# Reading a nanobody interface against a bacterial ferredoxin

The starting design was a 118-residue nanobody, and its target was the ferredoxin subunit of a bacterial benzene 1,2-dioxygenase system. Every structure and binding effect described here was predicted by computation, and none was measured.

Target sequence: MAERWIAVASPRDIPPGTARVVQAGGRSLAVCNVDGQFFAVQNLCTHDGGPLGEGVLFGYAIECPRHGARFDVRTGAVLALPAVRPIQTFKTRIQGDKIEVALPD

Starting nanobody: EVQLVESGGGVVQPGGSLRLSCAASGFTFRNSYMAWYRQAAGIERELIASILDDGETYYVDSVKGRFTISRDNSENTMYLQMNSLRAEDTGLYYCARNDPRNPRKIYWGQGTLVTVSS

Residues are numbered sequentially along each chain, without an antibody numbering scheme. The nanobody sat mostly on target loops, especially the largely nonpolar stretch from Val78 to Pro86. Its Ala35, Tyr37, Leu47 and Ile106 gathered around the target's Leu81, while its Tyr33, Ser50, Leu52 and Tyr58 surrounded the target's Val84. CDR3, the third binding loop, reached the target's His47, Pro65, Arg66, His67 and Pro82. Two binder glutamates, Glu44 and Glu56, formed salt bridges with the target's Arg70 and Arg85, respectively.

Each mutant was built on, and compared with, the best design so far, called the reference. All mutations were in the binder.

1. With R97M, the binder's predicted affinity for the target fell. Arg97, at the base of CDR3, had only grazed the target's Leu81, and the methionine version could not be placed on the target reliably. So slight a contact does not explain the loss, although the arginine may have helped hold CDR3 in shape. The starting design remained the reference.

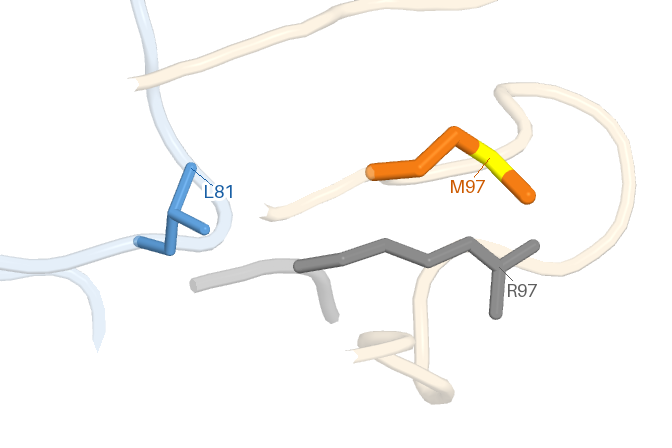
R97M beside the target's Leu81, with the old side chain in gray, the new one in orange and the target in blue. Only one of the repeated predictions is pictured each time, with dashes for its possible hydrogen bonds; some don't hold up in repeat predictions, and the text doesn't count them.

2. Y33A/Y58S versus the reference: predicted binding was far weaker. Tyr33 in CDR1 had rested against the target's Val84, while Tyr58 in CDR2 had covered Val84, Arg85 and Pro86 and hydrogen-bonded to Arg85. The mutant had no dependable binding pose. Replacing two rings with very small side chains probably stripped too much cover from Val84, but neither mutation could be blamed individually, and both were dropped.

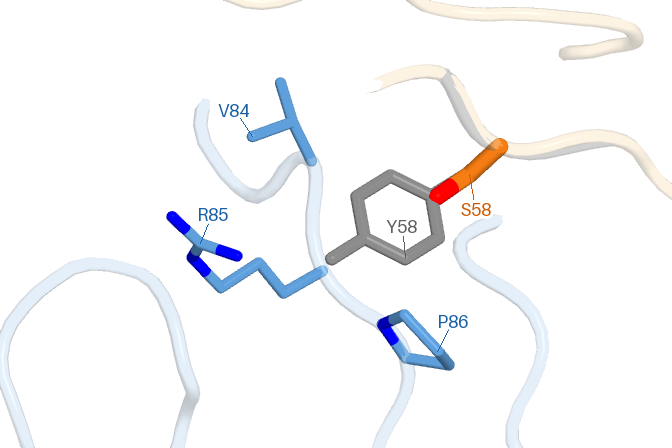
Y58S with the target's Val84, Arg85 and Pro86, the mutant overlaid on the earlier design's pose.

3. Of the reference and the L52Y mutant, the better predicted binder was the reference, by a wide margin. Leu52 in CDR2 had made a nonpolar contact with the target's Val84. With tyrosine there, it was unclear how the nanobody would sit. A long, rigid ring may have been too much for the space the leucine occupied, and the leucine stayed.

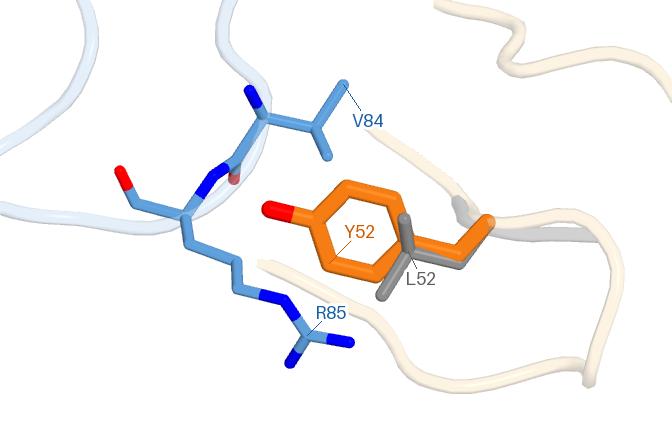
L52Y near the target's Val84 and Arg85, superimposed on the earlier design's pose.

4. Should the binder carry P103S, its affinity was predicted to fall sharply. Pro103 in CDR3 had nestled among the rings of the target's His47, His67 and Pro82, and no trustworthy complex emerged with serine. Serine offers less nonpolar surface and leaves the backbone freer, so the mutation plausibly cost both fit and loop rigidity. It was not kept.

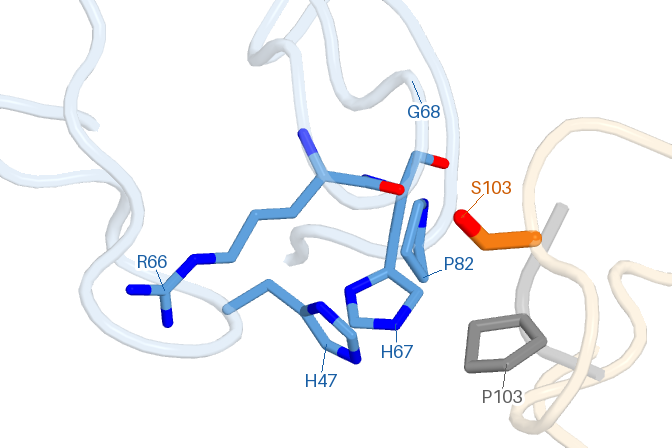
P103S among the target's His47, Arg66, His67, Gly68 and Pro82.

5. With Y58H/N98A, computed affinity rose greatly, and this mutant became the reference. His58 still lay against the target's Arg85 and Pro86, though it lacked the tyrosine's contact with Val84 and its hydrogen bond to Arg85. In CDR3, Ala98 touched the target's Pro82, as Asn98 had. A methyl group may suit that nonpolar ring better than an amide, which is costly to pull out of water. Still, the contacts offered no clear account of so large a gain, and the credit belonged to the pair.

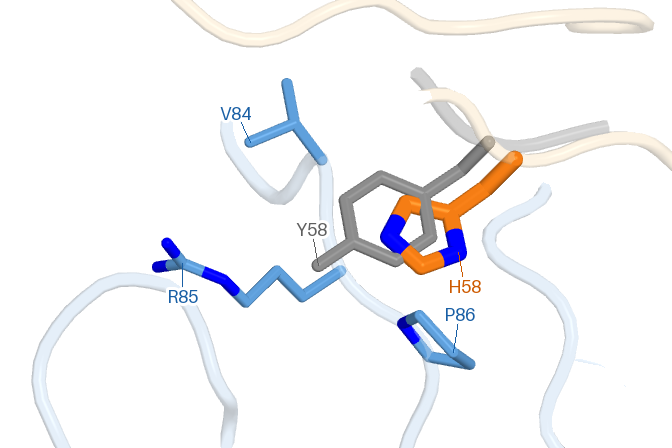
Y58H alongside the target's Val84, Arg85 and Pro86.

6. Y33D versus the new reference: modelled binding was stronger. Asp33 touched the target's Val84 just as the tyrosine had, so a ring was not required for that contact. No new interaction accounted for the improvement. A negative charge might be welcome near a target loop that carries Arg85, but Asp33 showed no salt bridge. Y33D was carried forward with Y58H/N98A.

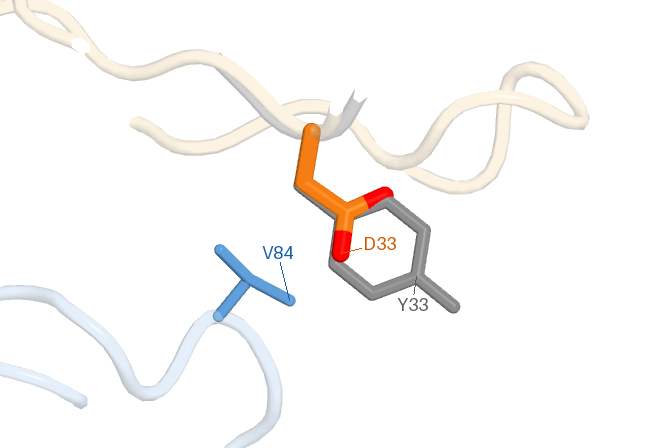
Y33D next to the target's Val84.

7. Between the updated reference and a mutant that again carried L52Y, the predictions strongly favored the reference. Leu52 by now touched both Val84 and Arg85 of the target, and Tyr52 reached the same two residues, so no lost partner explained the drop. Tyrosine had now fared badly in two backgrounds, which suggested that its size or shape was a poor match for this spot.

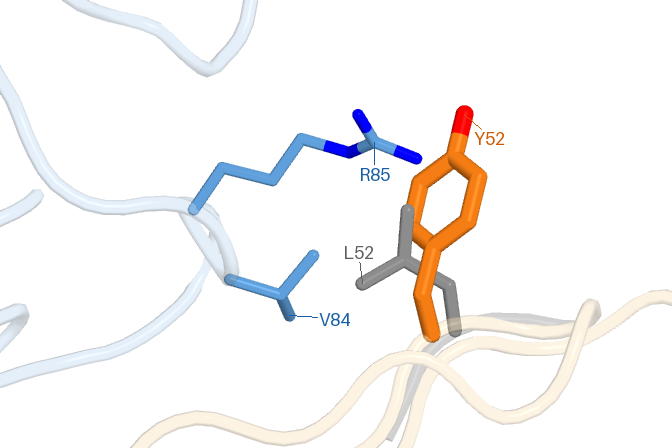
L52Y against the target's Val84 and Arg85.

8. If the binder carried R97P/R104K, its affinity was expected to drop steeply. Arg97 had only brushed the target's Leu81, but Arg104 had hydrogen-bonded to the backbone of the target's Pro65 and Arg66 and leaned on His67. The mutant's placement was uncertain. Lysine lacks arginine's flat, multipronged hydrogen-bonding group, and proline could have distorted the base of CDR3. Either or both may have mattered, and the pair was set aside.

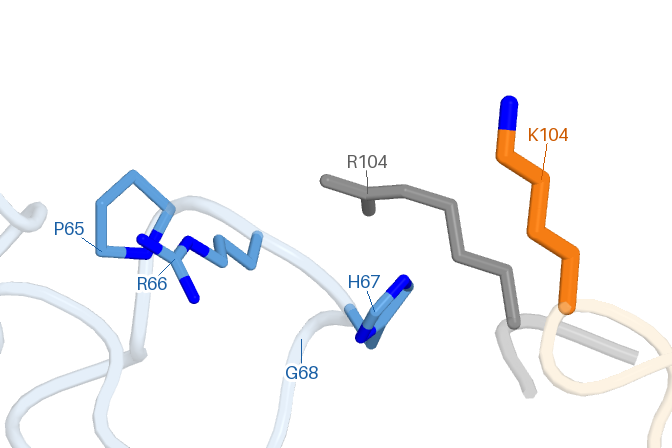
R104K with the target's Pro65, Arg66, His67 and Gly68, the mutant laid over the earlier design's pose.

9. With P103H, predicted affinity declined. His103 kept the proline's contacts with the target's His47 and His67 and added a hydrogen bond to His47, but it no longer reached Pro82. The new bond apparently did not repay the loss of that contact or of proline's stiffness, a reading that also fit the serine result. Pro103 stayed.

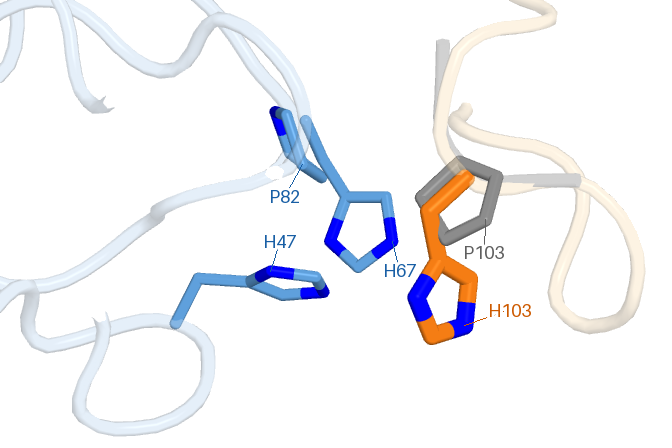
P103H with the target's His47, His67 and Pro82.

10. A35W/I106W versus the reference: computed binding was much weaker. Ala35 in CDR1 and Ile106 in CDR3 had both pressed against the target's Leu81, and the double mutant gave no convincing pose. That leucine was already well surrounded, so two tryptophans probably overfilled the space it needed. Neither was tested alone, and neither was kept.

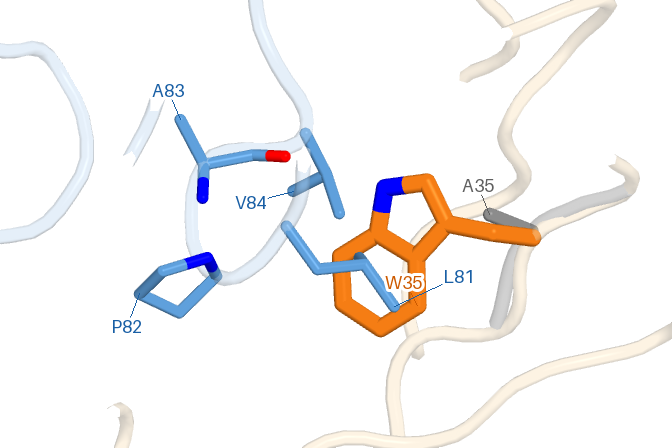
A35W near the target's Leu81, Pro82, Ala83 and Val84, overlaid on the earlier design's pose.

11. Of the reference and the R104S mutant, the reference was predicted to bind better. Ser104 made only glancing contact with the target's Arg66 and His67, and the arginine's hydrogen bonds to the backbone of Pro65 and Arg66 were gone. Serine can donate a hydrogen bond too, but it was presumably too short to deliver one here. Arg104 was retained.

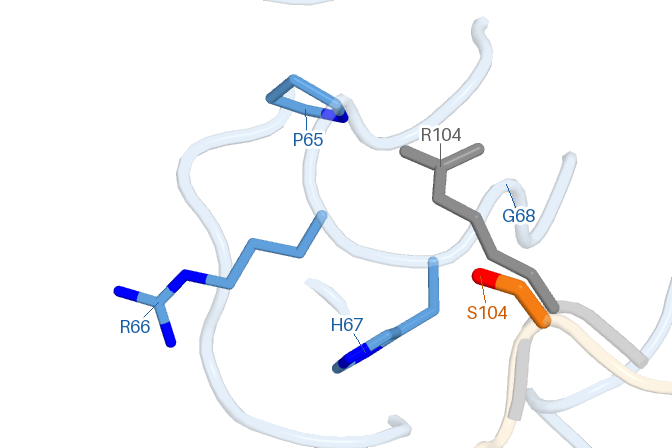
R104S facing the target's Pro65, Arg66, His67 and Gly68.

12. Should the binder carry L52P, its affinity was predicted to rise. Pro52 touched the target's Val84 and Arg85, as the leucine had, and the differences appeared elsewhere. The binder's Asp54 gained a salt bridge with Arg85, while its Leu47 lost a backbone-to-backbone hydrogen bond with the target's Leu79 and a contact with Leu81. The compact proline may have set CDR2 in a shape that brought Asp54 to the arginine. This mutant became the reference.

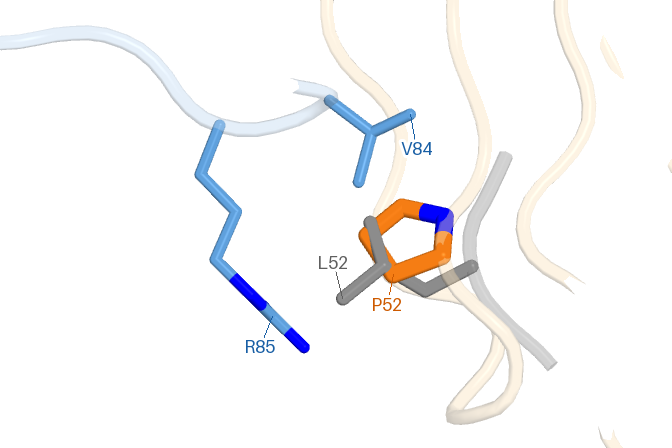
L52P beside the target's Val84 and Arg85.

13. With S50T, modelled affinity stayed about where it was. In CDR2, both Ser50 and Thr50 hydrogen-bonded to the backbone of the target's Val84 and sat against that residue. Threonine preserved the hydroxyl, and its extra methyl group seemed to be tolerated without adding anything. The reference kept its serine.

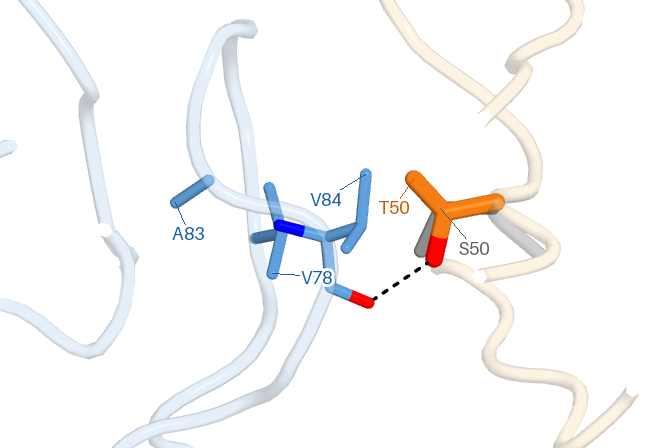
S50T with the target's Val78, Ala83 and Val84.

14. A98L versus the reference: predicted binding was far weaker. Leu98 still met the target's Pro82, and the binder's Leu47 regained contact with Leu81, but its Arg104 lost the hydrogen bond to the backbone of the target's Pro65. The larger side chain may have nudged CDR3 out of position, with effects further along the loop. Ala98 remained.

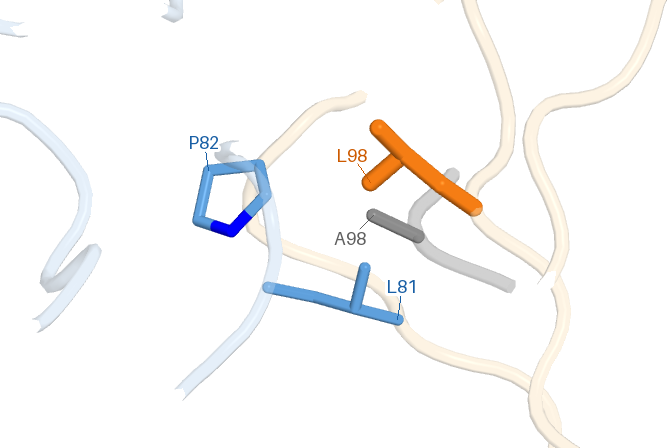
A98L next to the target's Leu81 and Pro82.

15. Of the reference and the S50F/E56R mutant, the reference was by far the better binder in the predictions. Ser50 had touched the target's Val84 and hydrogen-bonded to its backbone, and Glu56 had paired with the target's Arg85. The mutant could not be positioned with any certainty. Phenylalanine put a bulky ring in place of a hydroxyl, and arginine put a positive charge near another positive charge. Both were plausible liabilities, but their effects could not be separated, and both were discarded.

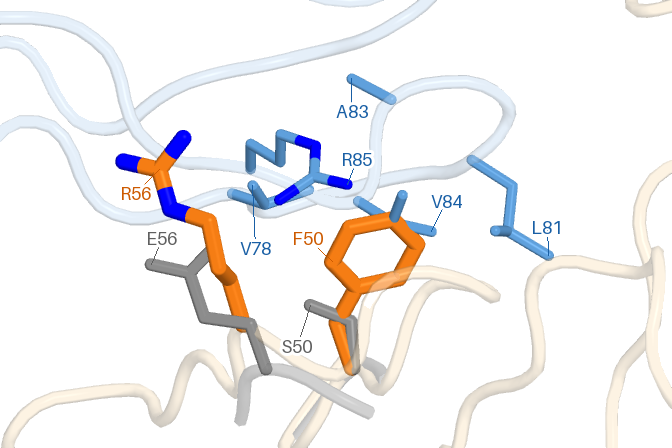
S50F/E56R with the target's Val78, Leu81, Ala83, Val84 and Arg85, superimposed on the earlier design's pose.

16. If the binder carried H58Q, its affinity was expected to fall. His58 had lain against the target's Arg85 and Pro86. Gln58 kept Pro86 but traded Arg85 for Val78, touching it and hydrogen-bonding to its backbone. Meanwhile the binder's Glu56 lost its salt bridge with Arg85, although the backbone of Asp54 gained a hydrogen bond to that arginine. A ring at position 58 may help hold Arg85 where Glu56 can reach it. The histidine was kept.

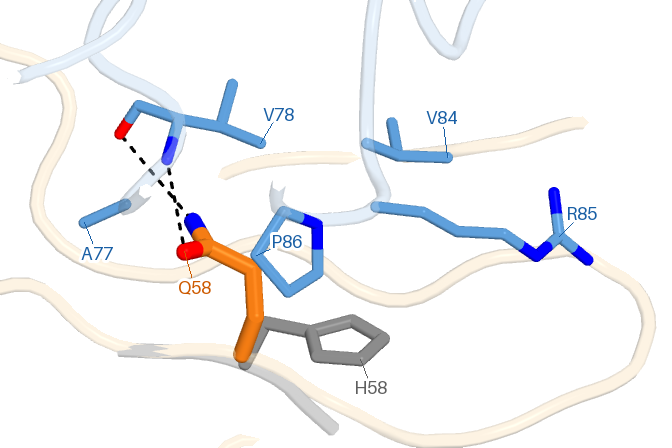
H58Q amid the target's Ala77, Val78, Val84, Arg85 and Pro86.

The best design overall was mutant 12, which carried Y33D/L52P/Y58H/N98A. It was predicted to bind far better than the starting nanobody, and its interface was modelled with confidence.

Final nanobody: EVQLVESGGGVVQPGGSLRLSCAASGFTFRNSDMAWYRQAAGIERELIASIPDDGETHYVDSVKGRFTISRDNSENTMYLQMNSLRAEDTGLYYCARADPRNPRKIYWGQGTLVTVSS

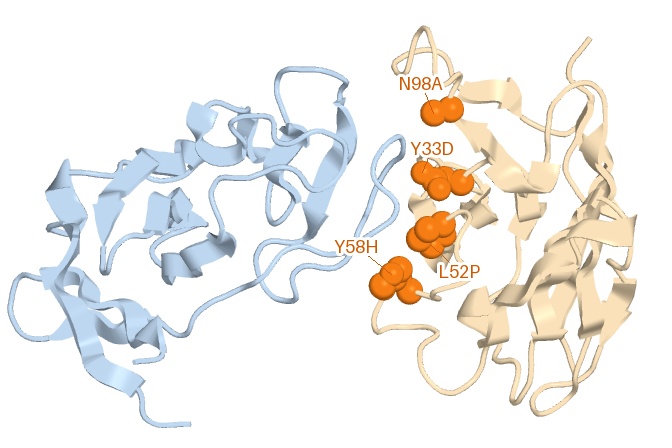
The whole final complex, with the target in pale blue, the binder in pale orange and the Y33D/L52P/Y58H/N98A side chains as orange spheres.

Against this target, the predictions favor a close fit of modest side chains around its Leu81, Pro82 and Val84. The binder's Ala35, Tyr37 and Ile106 enclose Leu81, with Tyr37 also bonding to its backbone, and Leu47 covers the target's Val78 to Ala80. Opposite Pro82, binder position 98 does much better with alanine than with leucine. Around Val84, the preferred binder residues are serine or threonine at 50, proline at 52, and aspartate over tyrosine at 33.

Around that core, the predictions favor acidic partners for two of the target's arginines: Asp54 and Glu56 for Arg85, with His58 alongside, and Glu44 for Arg70, though that last pairing was never varied. In CDR3, they favor Pro103 against the target's histidines, Arg104 reaching the backbone of the target's Pro65 and Arg66, and Arg97 at the base of the loop despite its slight contact.

The changes to avoid are added bulk at 52 or 98 and the loss of Arg97, Pro103 or Arg104. Large aromatics at 35, 50 or 106 and a positive charge at 56 are also suspect, though they were seen only in double mutants. A new hydrogen bond is not enough reason to keep a mutation: at both 58 and 103, gaining one while giving up existing contacts lowered predicted affinity.